Engineer: The target is a transcriptional repressor from Cohnella zeiphila: MESMLNRMSEAGLRITEQRKKMAKLFAESPGFVSAGEIFLYLRSFYSGLSYDTVYRNLRLLLKLELVELVHFEDGNKFRINRDEKPSHHHHFICLACDYVMPIEYCPMASLPALPDSVTVIKHRFDVYGYCGNCGKNRKPEVTYSA

The starting antibody Fv, with each chain numbered sequentially, is: VH: QVQLVQSGAEVKKPGSSVKVSCKASGGSVRTLLISWVRQAPGQGLEWMGWILSRWSTTNYAQKFQGRVIITADESSNTAYMELNSLKSEDTAVYYCAKLPLDFFPSSDSSYYHDIEIWGQGTMVTVSS VL: DIVLTQTPLSLPVSLGDQASISCRSSQSLEQSNGDINLHWYLQKPGQSPKLLIYKVSNRASGVPDRFSGSGSGTDFTLKISRVEAEDLGVYFCSQDLLGLTITFGAGTKLELK

The two are predicted to dock like this:
């Protein structure tokens, strides 16, 4: 929480009470959460809170790379970006619980060279599946990615 | 796949309470927003409330406020719905469910994820 | 509170007919981002409800393309282009006002003439 608040302040954000509560939410939630879940949680503290206010803050945190977003079939989910180098996102992500594991290997080292005219700003390599606890008695599935 | 398995049918007297369980398997109750929905015989669906077990946050439909208690226990991976002061009108099938809730536009459905999940239902009969 | 009014409440059909079910909301369901959390379920006798269509027009996994949803604002429609025996049952529309309230229509029974 303090690390996220410091990062928000360093990015020039005013640290309002709503933003403190949002930072606490992300610090205490190791997995991915939807914007709807965030709204419902925060609404329990701020009865006048609008969904648009939550949405705008989430987009701001994404722009600042303080949180990351993953597209799930049932909607977009967010989690705190804990990477010291946020331009490198390599994780195994469980589809059924909060389990997230960093993947230490960076696949950029194994890719063919990009043209010299290309400047790489960031990359993402995420593996989706079920952790040991959630994968028990499941049949493997093939996931299409665009 | 995540599944929700509910406790068995119950017969209750007026004035008593019932507590229905909803066990998650293949996933964690912690990552689910679990709603409770009931259906009286021959009638439509009626939302009772939900729980965000991650933050112990609940929301109850106004009709059930003060009579319903929804809880979750992460150690047993189980959610519960307790309905107090039962009346004959409370005779119904009670479902636990993850309902589709998404406040951002989905750009692509390229990942497998359970968008909605229903338990099998628990018949609660309230009779003298 | 948001009230969903379904019409008709009973819809007798012959197999192969087109079917159309209406759901009208007491207030607009459009969010500022353009999303509309209006969903359709089918419930067969003795079974749990099963999601057919989410967010007005998106078919859930395994739902045949003979099912389509449309609408905006307060008026929504579920269409079945060619009714099959497995389509018989009760259809419900539902809304989730950003999760603050969840309501269901009274249902439309699709049944054989």
């Amino acid at each position: 929480m303090e690390s996220m608040l410091n990062r928000m302040s360093e990015a020039g954000l005013r640290i309002t009470e709503q933003r403190k509560k949002m930072a606490k939410l992300f610090a205490e939630s190791p997995g991915f959460v939807s914007a709807g879940e965030i709204f419902l949680y925060l609404r329990s503290f701020y009865s006048g809170l609008s969904y648009d206010t939550v949405y705008r803050n989430l987009r701001l945190l994404l722009k600042l790379e303080l949180v990351e977003l993953v597209h799930f079939e049932d909607g977009n989910k967010f989690r705190i970006n804990r990477d010291e180098k946020p331009s490198h996102h390599h994780h195994f992500i469980c589809l059924a619980c909060d389990y997230v594991m960093p993947i230490e290997y960076c696949p950029m080292a194994s890719l063919p060279a990009l043209p010299d005219s290309v400047t790489v700003i960031k990359h993402r390599f995420d593996v989706y599946g079920y952790c040991g606890n959630c994968g028990k008695n499941r049949k493997p599935e093939v996931t299409y990615s665009a | 796949q995540v599944q929700l398995v509910q406790s068995g049918a119950e017969v209750k007297k007026p004035g008593s309470s019932v507590k229905v369980s909803c066990k998650a398997s293949g996933g964690s109750v912690r990552t689910l927003l679990i709603s409770w929905v009931r259906q009286a015989p021959g009638q439509g669906l009626e939302w009772m409330g939900w729980i965000l077990s991650r933050w112990s946050t609940t929301n109850y439909a106004q009709k059930f406020q003060g009579r319903v208690i929804i809880t979750a226990d992460e150690s047993s991976n189980t959610a519960y719905m307790e309905l107090n002061s039962l009346k004959s009108e409370d005779t119904a099938v009670y479902y636990c469910a993850k309902l589709p809730l998404d406040f951002f536009p989905s750009s692509d459905s390229s990942y497998y994820h359970d968008i909605e999940i229903w338990g099998q239902g628990t018949m609660v009969t309230v009779s003298s | 509170d948001i009230v969903l009014t379904q019409t008709p409440l009973s819809l007798p059909v012959s197999l192969g007919d087109q079917a159309s079910i209406s759901c009208r909301s007491s207030q607009s369901l459009e969010q500022s981002n353009g999303d509309i959390n209006l969903h359709w379920y089918l419930q067969k006798p003795g079974q749990s409800p099963k999601l057919l269509i989410y967010k007005v027009s998106n078919r859930a996994s395994g739902v045949p393309d003979r099912f389509s949803g449309s609408g905006s604002g307060t008026d929504f429609t579920l269409k079945i282009s060619r009714v099959e025996a497995e389509d018989l049952g009760v259809y419900f529309c539902s809304q989730d006002l950003l999760g603050l309230t969840i309501t269901f229509g009274a249902g439309t029974k699709l049944e054989l003439k």

Analyst: All structures and binding effects here are computed from modelled interfaces, not measured.

Engineer: Heavy L52 rests against target E37, and heavy D102 against target G75. With heavy L52->R and D102->S, would you predict a stronger or weaker binder?

Analyst: Far weaker, in the prediction, so the start remains the incumbent. No reliable pose emerges. A long, charged arginine may fit poorly in the leucine's space, or the aspartate may be needed.

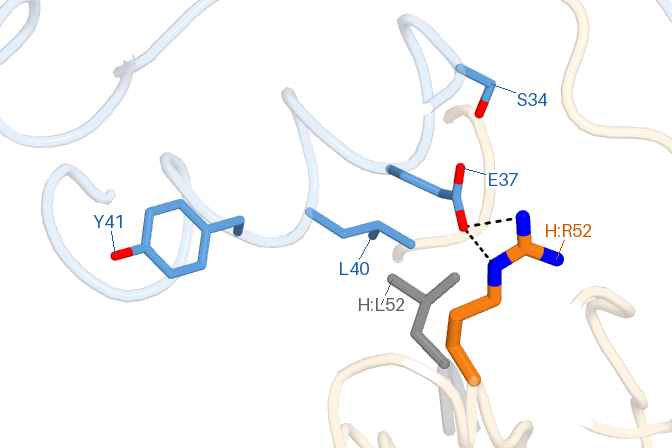
Heavy L52->R, with the old side chain gray, the new one orange, and target S34, E37, L40 and Y41 blue. In every panel, a dashed line is a polar contact in that particular model; only those that persist from model to model count as bonds in the text.

Engineer: Heavy T57 grazes target Y41 and S44, while light L97 has no stable contact. What happens to predicted binding with heavy T57->I and light L97->Y?

Analyst: It improves, and this design becomes the incumbent. Heavy I57 packs against target Y41, and heavy L52 gains target L40, while light Y97 finds no steady partner. Isoleucine probably suits the aromatic ring better than polar threonine, though neither mutation is tested alone.

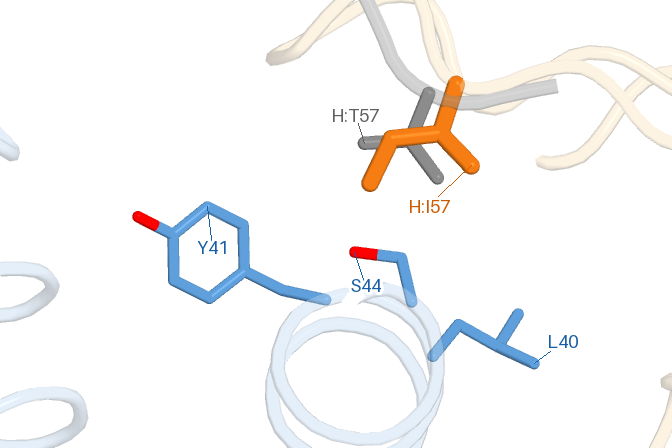
Heavy T57->I beside target L40, Y41 and S44.

Engineer: Heavy R30 forms a salt bridge with target D98. Heavy R54 bridges to target E37 and D98, touches V33 and hydrogen-bonds to the F32 backbone. Say what heavy R30->K and R54->L do to the interaction.

Analyst: They are predicted to loosen it greatly, leaving no dependable pose. Lysine keeps its position positive, but leucine cannot pair with the acids, so losing heavy R54 is the likelier cause.

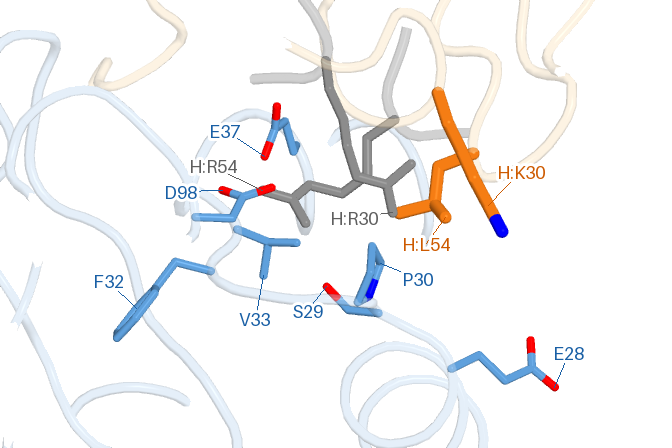
Heavy R54->L and R30->K near target F32, V33, E37 and D98.

Engineer: Heavy F104 sits among target Y55, L58, R59, L62, L69 and F78, its backbone bonded to N76. Light L98 touches target F39. Would heavy F104->W with light L98->F be stronger or weaker?

Analyst: Stronger, as modelled, and both carry forward. Heavy W104 keeps those neighbours and trades the hydrogen bond for packing against target N76. Light F98 reaches target Y51 as well as F39. Larger aromatic surfaces plausibly suit these mostly hydrophobic patches, but either mutation could be responsible.

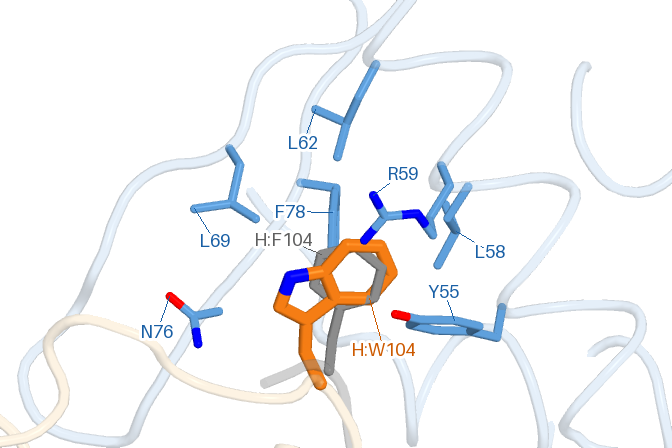
Heavy F104->W among target Y55, L58, R59, L62, L69, N76 and F78.

Engineer: Heavy L101 lies on target G36 and E37, its backbone bonded to S34 and G36. Heavy F103 covers target A35, G36 and Y51, its backbone bonded to Y51. What happens with heavy L101->Y and F103->W?

Analyst: Predicted binding is roughly unchanged, so the incumbent stays. Heavy Y101 touches target G36 and L40 without the backbone bonds, and heavy W103 keeps only its bond to target Y51. Gains elsewhere, including a hydrogen bond from heavy D102 to target S34, may compensate.

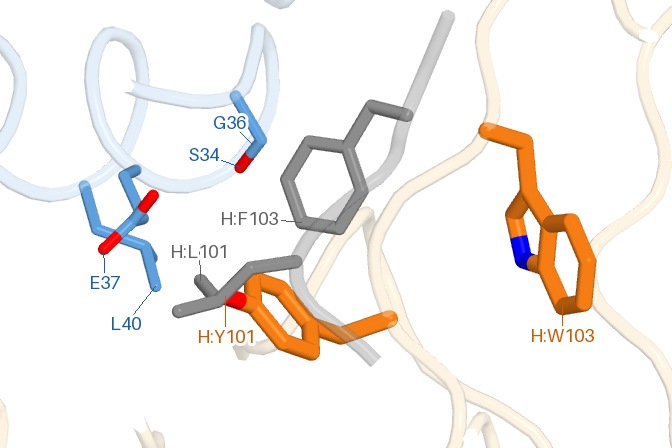
Heavy L101->Y and F103->W near target S34, G36, E37 and L40, with the old binder overlaid on the new pose.

Engineer: Heavy L52 contacts target E37 and L40, and light L100 contacts target F39 and R43. Say what heavy L52->I and light L100->Q do.

Analyst: They loosen the modelled interaction and are dropped. Heavy I52 retains only target L40. Light Q100 touches target L40 and hydrogen-bonds to R43, but leaves F39. Heavy L33 and R54 also lose packing. Reduced hydrophobic contact may outweigh the new polar bonds.

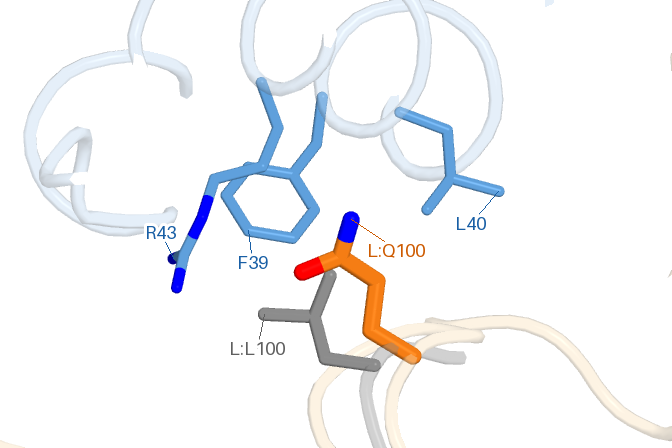
Light L100->Q beside target F39, L40 and R43.

Engineer: Heavy R54 still pairs with target E37 and D98, and heavy P105 leans on target Y55. Would heavy R54->F with P105->F be stronger or weaker?

Analyst: Much weaker by prediction, with no trustworthy pose. Phenylalanine cannot replace the salt bridges, and removing proline may also relax the shape of CDR-H3.

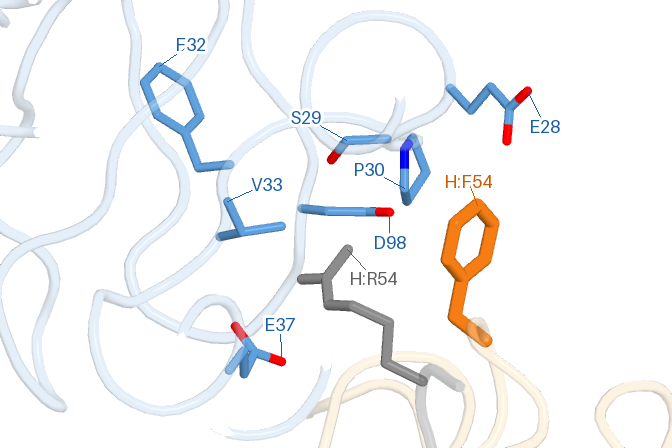
Heavy R54->F near target F32, V33, E37 and D98.

Engineer: Heavy R30 has its salt bridge to target D98, and heavy S109 has no lasting contact. What happens if we go with heavy R30->V and S109->Y?

Analyst: Little changes in computed binding, and neither is kept. Heavy V30 only brushes target E37, and heavy Y109 stays unengaged. That bridge appears dispensable, although new packing of heavy I57 on target Y41 and heavy F103 on target F39 may cover the loss.

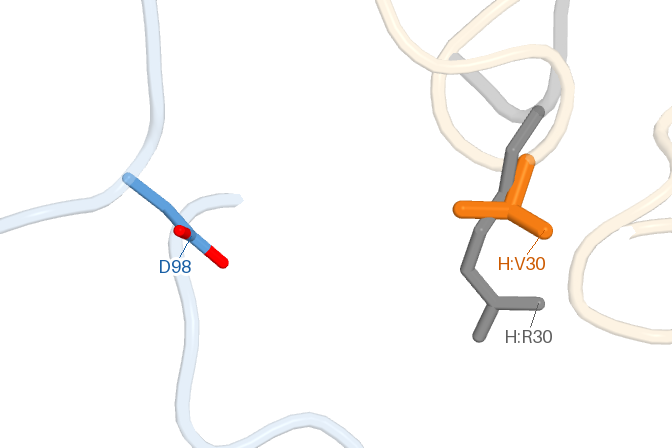
Heavy R30->V beside target D98.

Engineer: Heavy F103 lies against target A35, G36 and Y51, and heavy D114 against target D74. Say what heavy F103->Y and D114->N do.

Analyst: Nothing notable; the predicted interaction holds, as does the incumbent. Heavy Y103 loses target A35 but keeps G36 and Y51, including the hydrogen bond, while heavy N114 disengages. The retained ring seems to do much the same job.

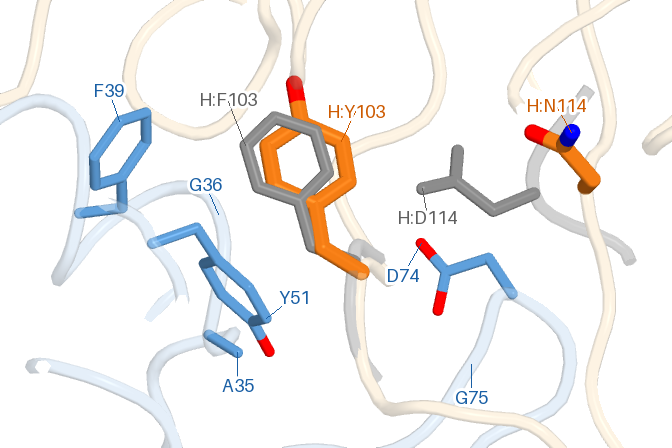
Heavy F103->Y and D114->N with target A35, G36, Y51 and D74.

Engineer: Heavy G27 skims target A96 and C134, and heavy D114 touches target D74. Would heavy G27->I with D114->K be stronger or weaker?

Analyst: Neither; the prediction is comparable, so the incumbent stands. Heavy I27 packs against target A96, but heavy K114 makes no steady contact. Offering an opposite charge to target D74 does not appear enough to create a salt bridge.

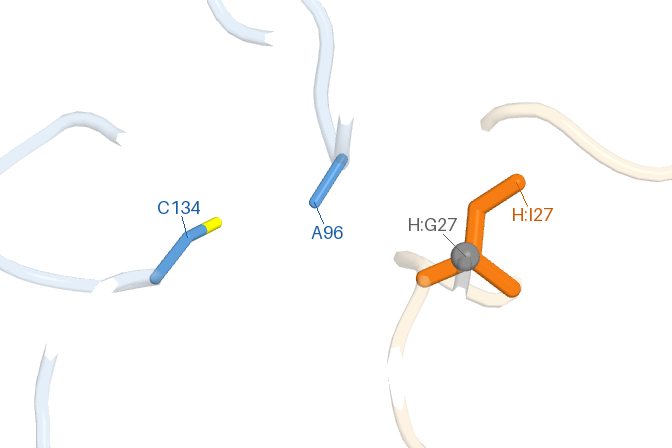
Heavy G27->I near target A96 and C134.

Engineer: Heavy W50 and L52 both touch target L40, and the leucine also meets target E37. What happens with heavy W50->M and L52->Y?

Analyst: Expected binding stays about level, and the pair is set aside. Heavy M50 loses contact, while heavy Y52 keeps target L40 and hydrogen-bonds to E37. Heavy W55 and I57 now also reach target L40, perhaps standing in for the missing tryptophan.

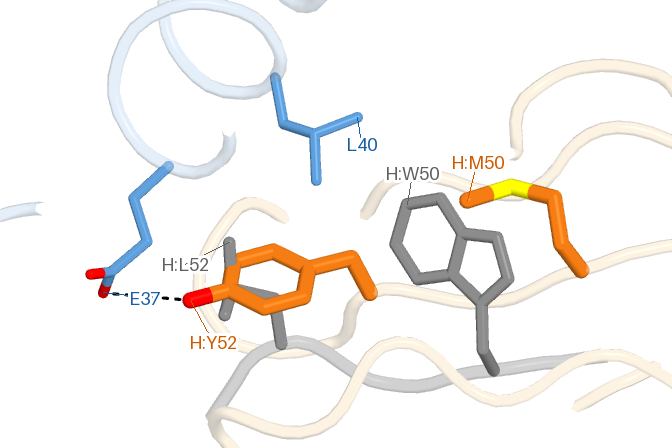
Heavy L52->Y and W50->M beside target E37 and L40.

Engineer: Heavy T31 sits on target C97 and D98, and light T101 has no regular partner. Say what heavy T31->I and light T101->W do.

Analyst: They tighten the predicted interaction, giving a new incumbent. Heavy I31 keeps both contacts, and light W101 reaches target R43. Light Y97 gains target F39, and heavy W55 hydrogen-bonds to target E37. Added nonpolar surface may help at either site, and tryptophan often packs well against arginine.

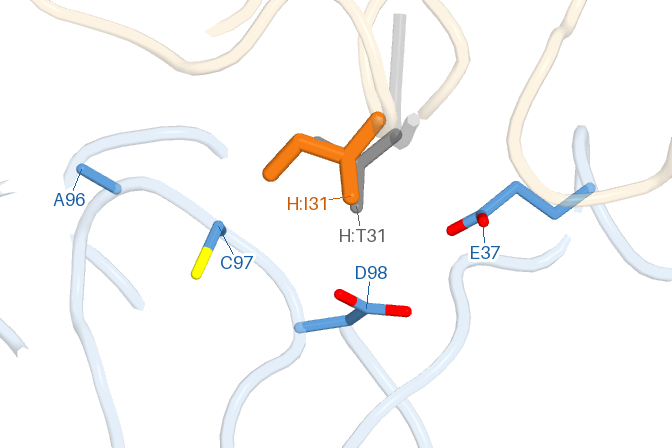
Heavy T31->I near target E37, A96, C97 and D98.

Engineer: Heavy F103 still covers target A35, G36 and Y51, while heavy H113 scarcely reaches target E73 and D74. Would heavy F103->Y with H113->E be stronger or weaker?

Analyst: Neither, as computed, so nothing carries forward. The tyrosine again keeps target G36 and Y51. Heavy E113 remains at the margin, which may explain why an acid is tolerated near two others.

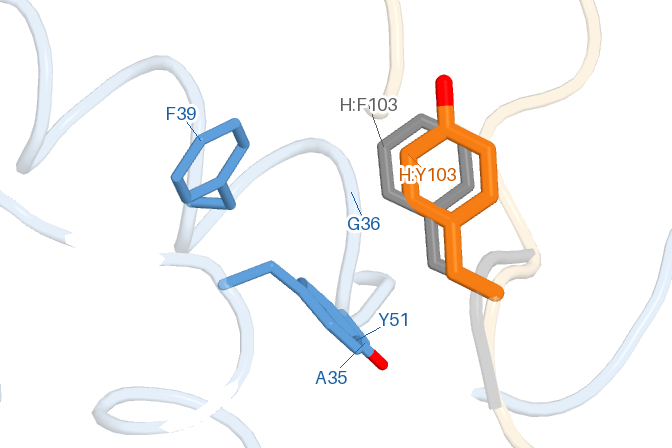
Heavy F103->Y with target A35, G36, F39 and Y51.

Engineer: Heavy W104 fills the pocket around target Y55, L58 and F78, and heavy S109 grazes target H71 and N76. What happens with heavy W104->M and S109->H?

Analyst: Modelled binding is about the same, and the incumbent remains. Heavy M104 touches only target Y55, N76 and F78, and heavy H109 has no stable contact. The contacts do not explain why the lost packing costs so little.

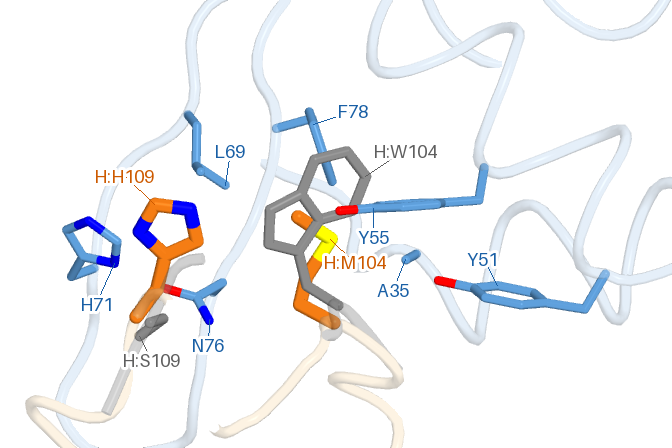
Heavy W104->M and S109->H near target Y55, H71, N76 and F78.

Engineer: Heavy Y111 brushes target H71 and E73, and light W101 rests on target R43. Say what heavy Y111->L and light W101->I do.

Analyst: The interaction is predicted to hold, and the incumbent is retained. Neither new side chain engages the target steadily, suggesting that the tryptophan's contact with target R43 is not essential.

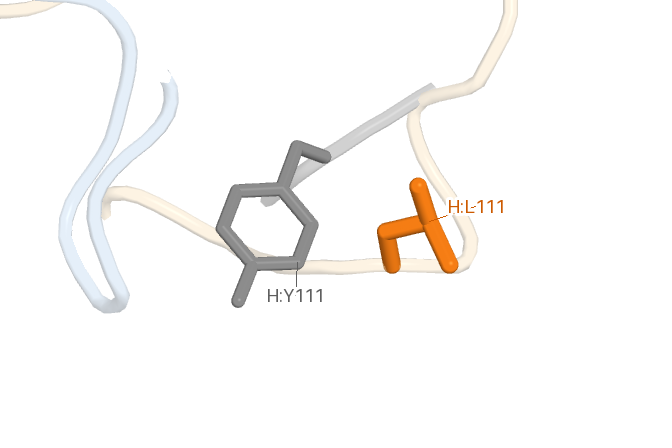
Heavy Y111->L, with the old binder overlaid on the new pose and no target residue close enough to draw.

Engineer: Heavy R54 holds target E37, D98 and the F32 backbone, and heavy P105 touches target Y55. Would heavy R54->S with P105->L be stronger or weaker?

Analyst: Far weaker, by prediction. Heavy S54 merely grazes target E37, and heavy L105 target D74. The pose shifts, and heavy L101 loses its backbone bonds to target S34 and G36. The arginine probably anchors the pose, though the proline may matter too.

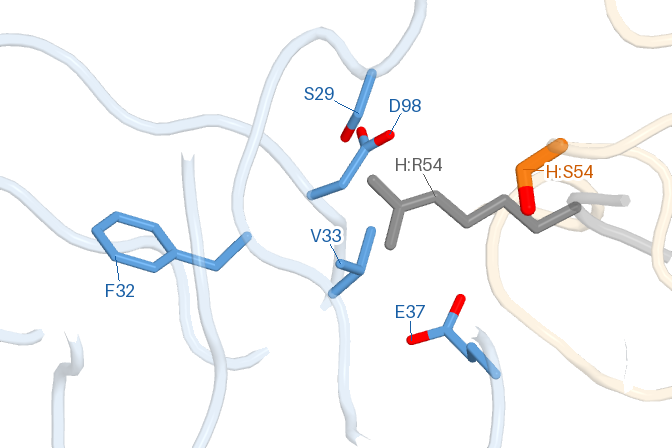
Heavy R54->S near target F32, V33, E37 and D98.

Engineer: Which design is best overall?

Analyst: The one carrying heavy T31->I, T57->I and F104->W with light L97->Y, L98->F and T101->W. It is predicted to bind far better than the start, with moderate confidence in its interface.

Its sequence is: VH: QVQLVQSGAEVKKPGSSVKVSCKASGGSVRILLISWVRQAPGQGLEWMGWILSRWSITNYAQKFQGRVIITADESSNTAYMELNSLKSEDTAVYYCAKLPLDFWPSSDSSYYHDIEIWGQGTMVTVSS VL: DIVLTQTPLSLPVSLGDQASISCRSSQSLEQSNGDINLHWYLQKPGQSPKLLIYKVSNRASGVPDRFSGSGSGTDFTLKISRVEAEDLGVYFCSQDYFGLWITFGAGTKLELK

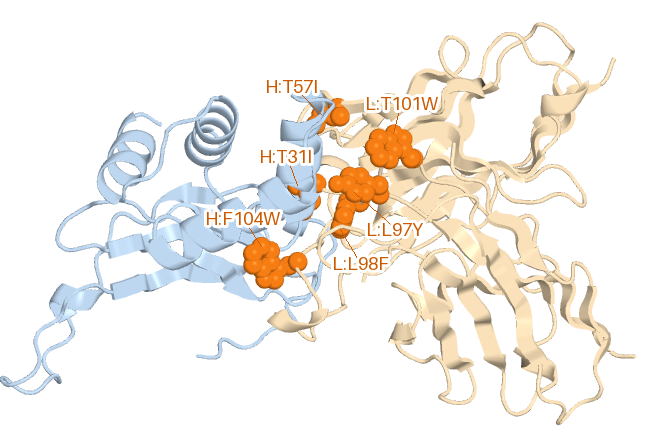
The final complex, with the target pale blue, the binder pale orange and side chains that differ from the start as orange spheres.

Engineer: What does this target want from a binder?

Analyst: The predictions favor a charged anchor alongside broad hydrophobic packing. Arginine at heavy 54 pairs with target E37 and D98. Nonpolar or aromatic side chains at heavy 33, 50, 52, 55 and 57 cover the target helix around L40 and Y41, while isoleucine at heavy 31 meets target C97 and D98.

In CDR-H3, the heavy L101 backbone bonds to target S34 and G36, and heavy D102 bonds to target N76. Heavy 103 takes phenylalanine or tyrosine against target Y51. Heavy 104 suits a sizeable hydrophobic residue near target Y55 and F78, with methionine comparable to tryptophan. Aromatics at light 97 and 98 and leucine at light 100 cover target F39 and its neighbours.

The predictions argue most against replacing heavy R54, since every design doing so fares far worse, including both that also replace heavy P105. They also disfavor heavy L52->R with D102->S, and heavy L52->I with light L100->Q. Designs changing heavy 109, 111, 113 or 114 make little difference. Because all mutations come in pairs, each single-position preference remains an inference.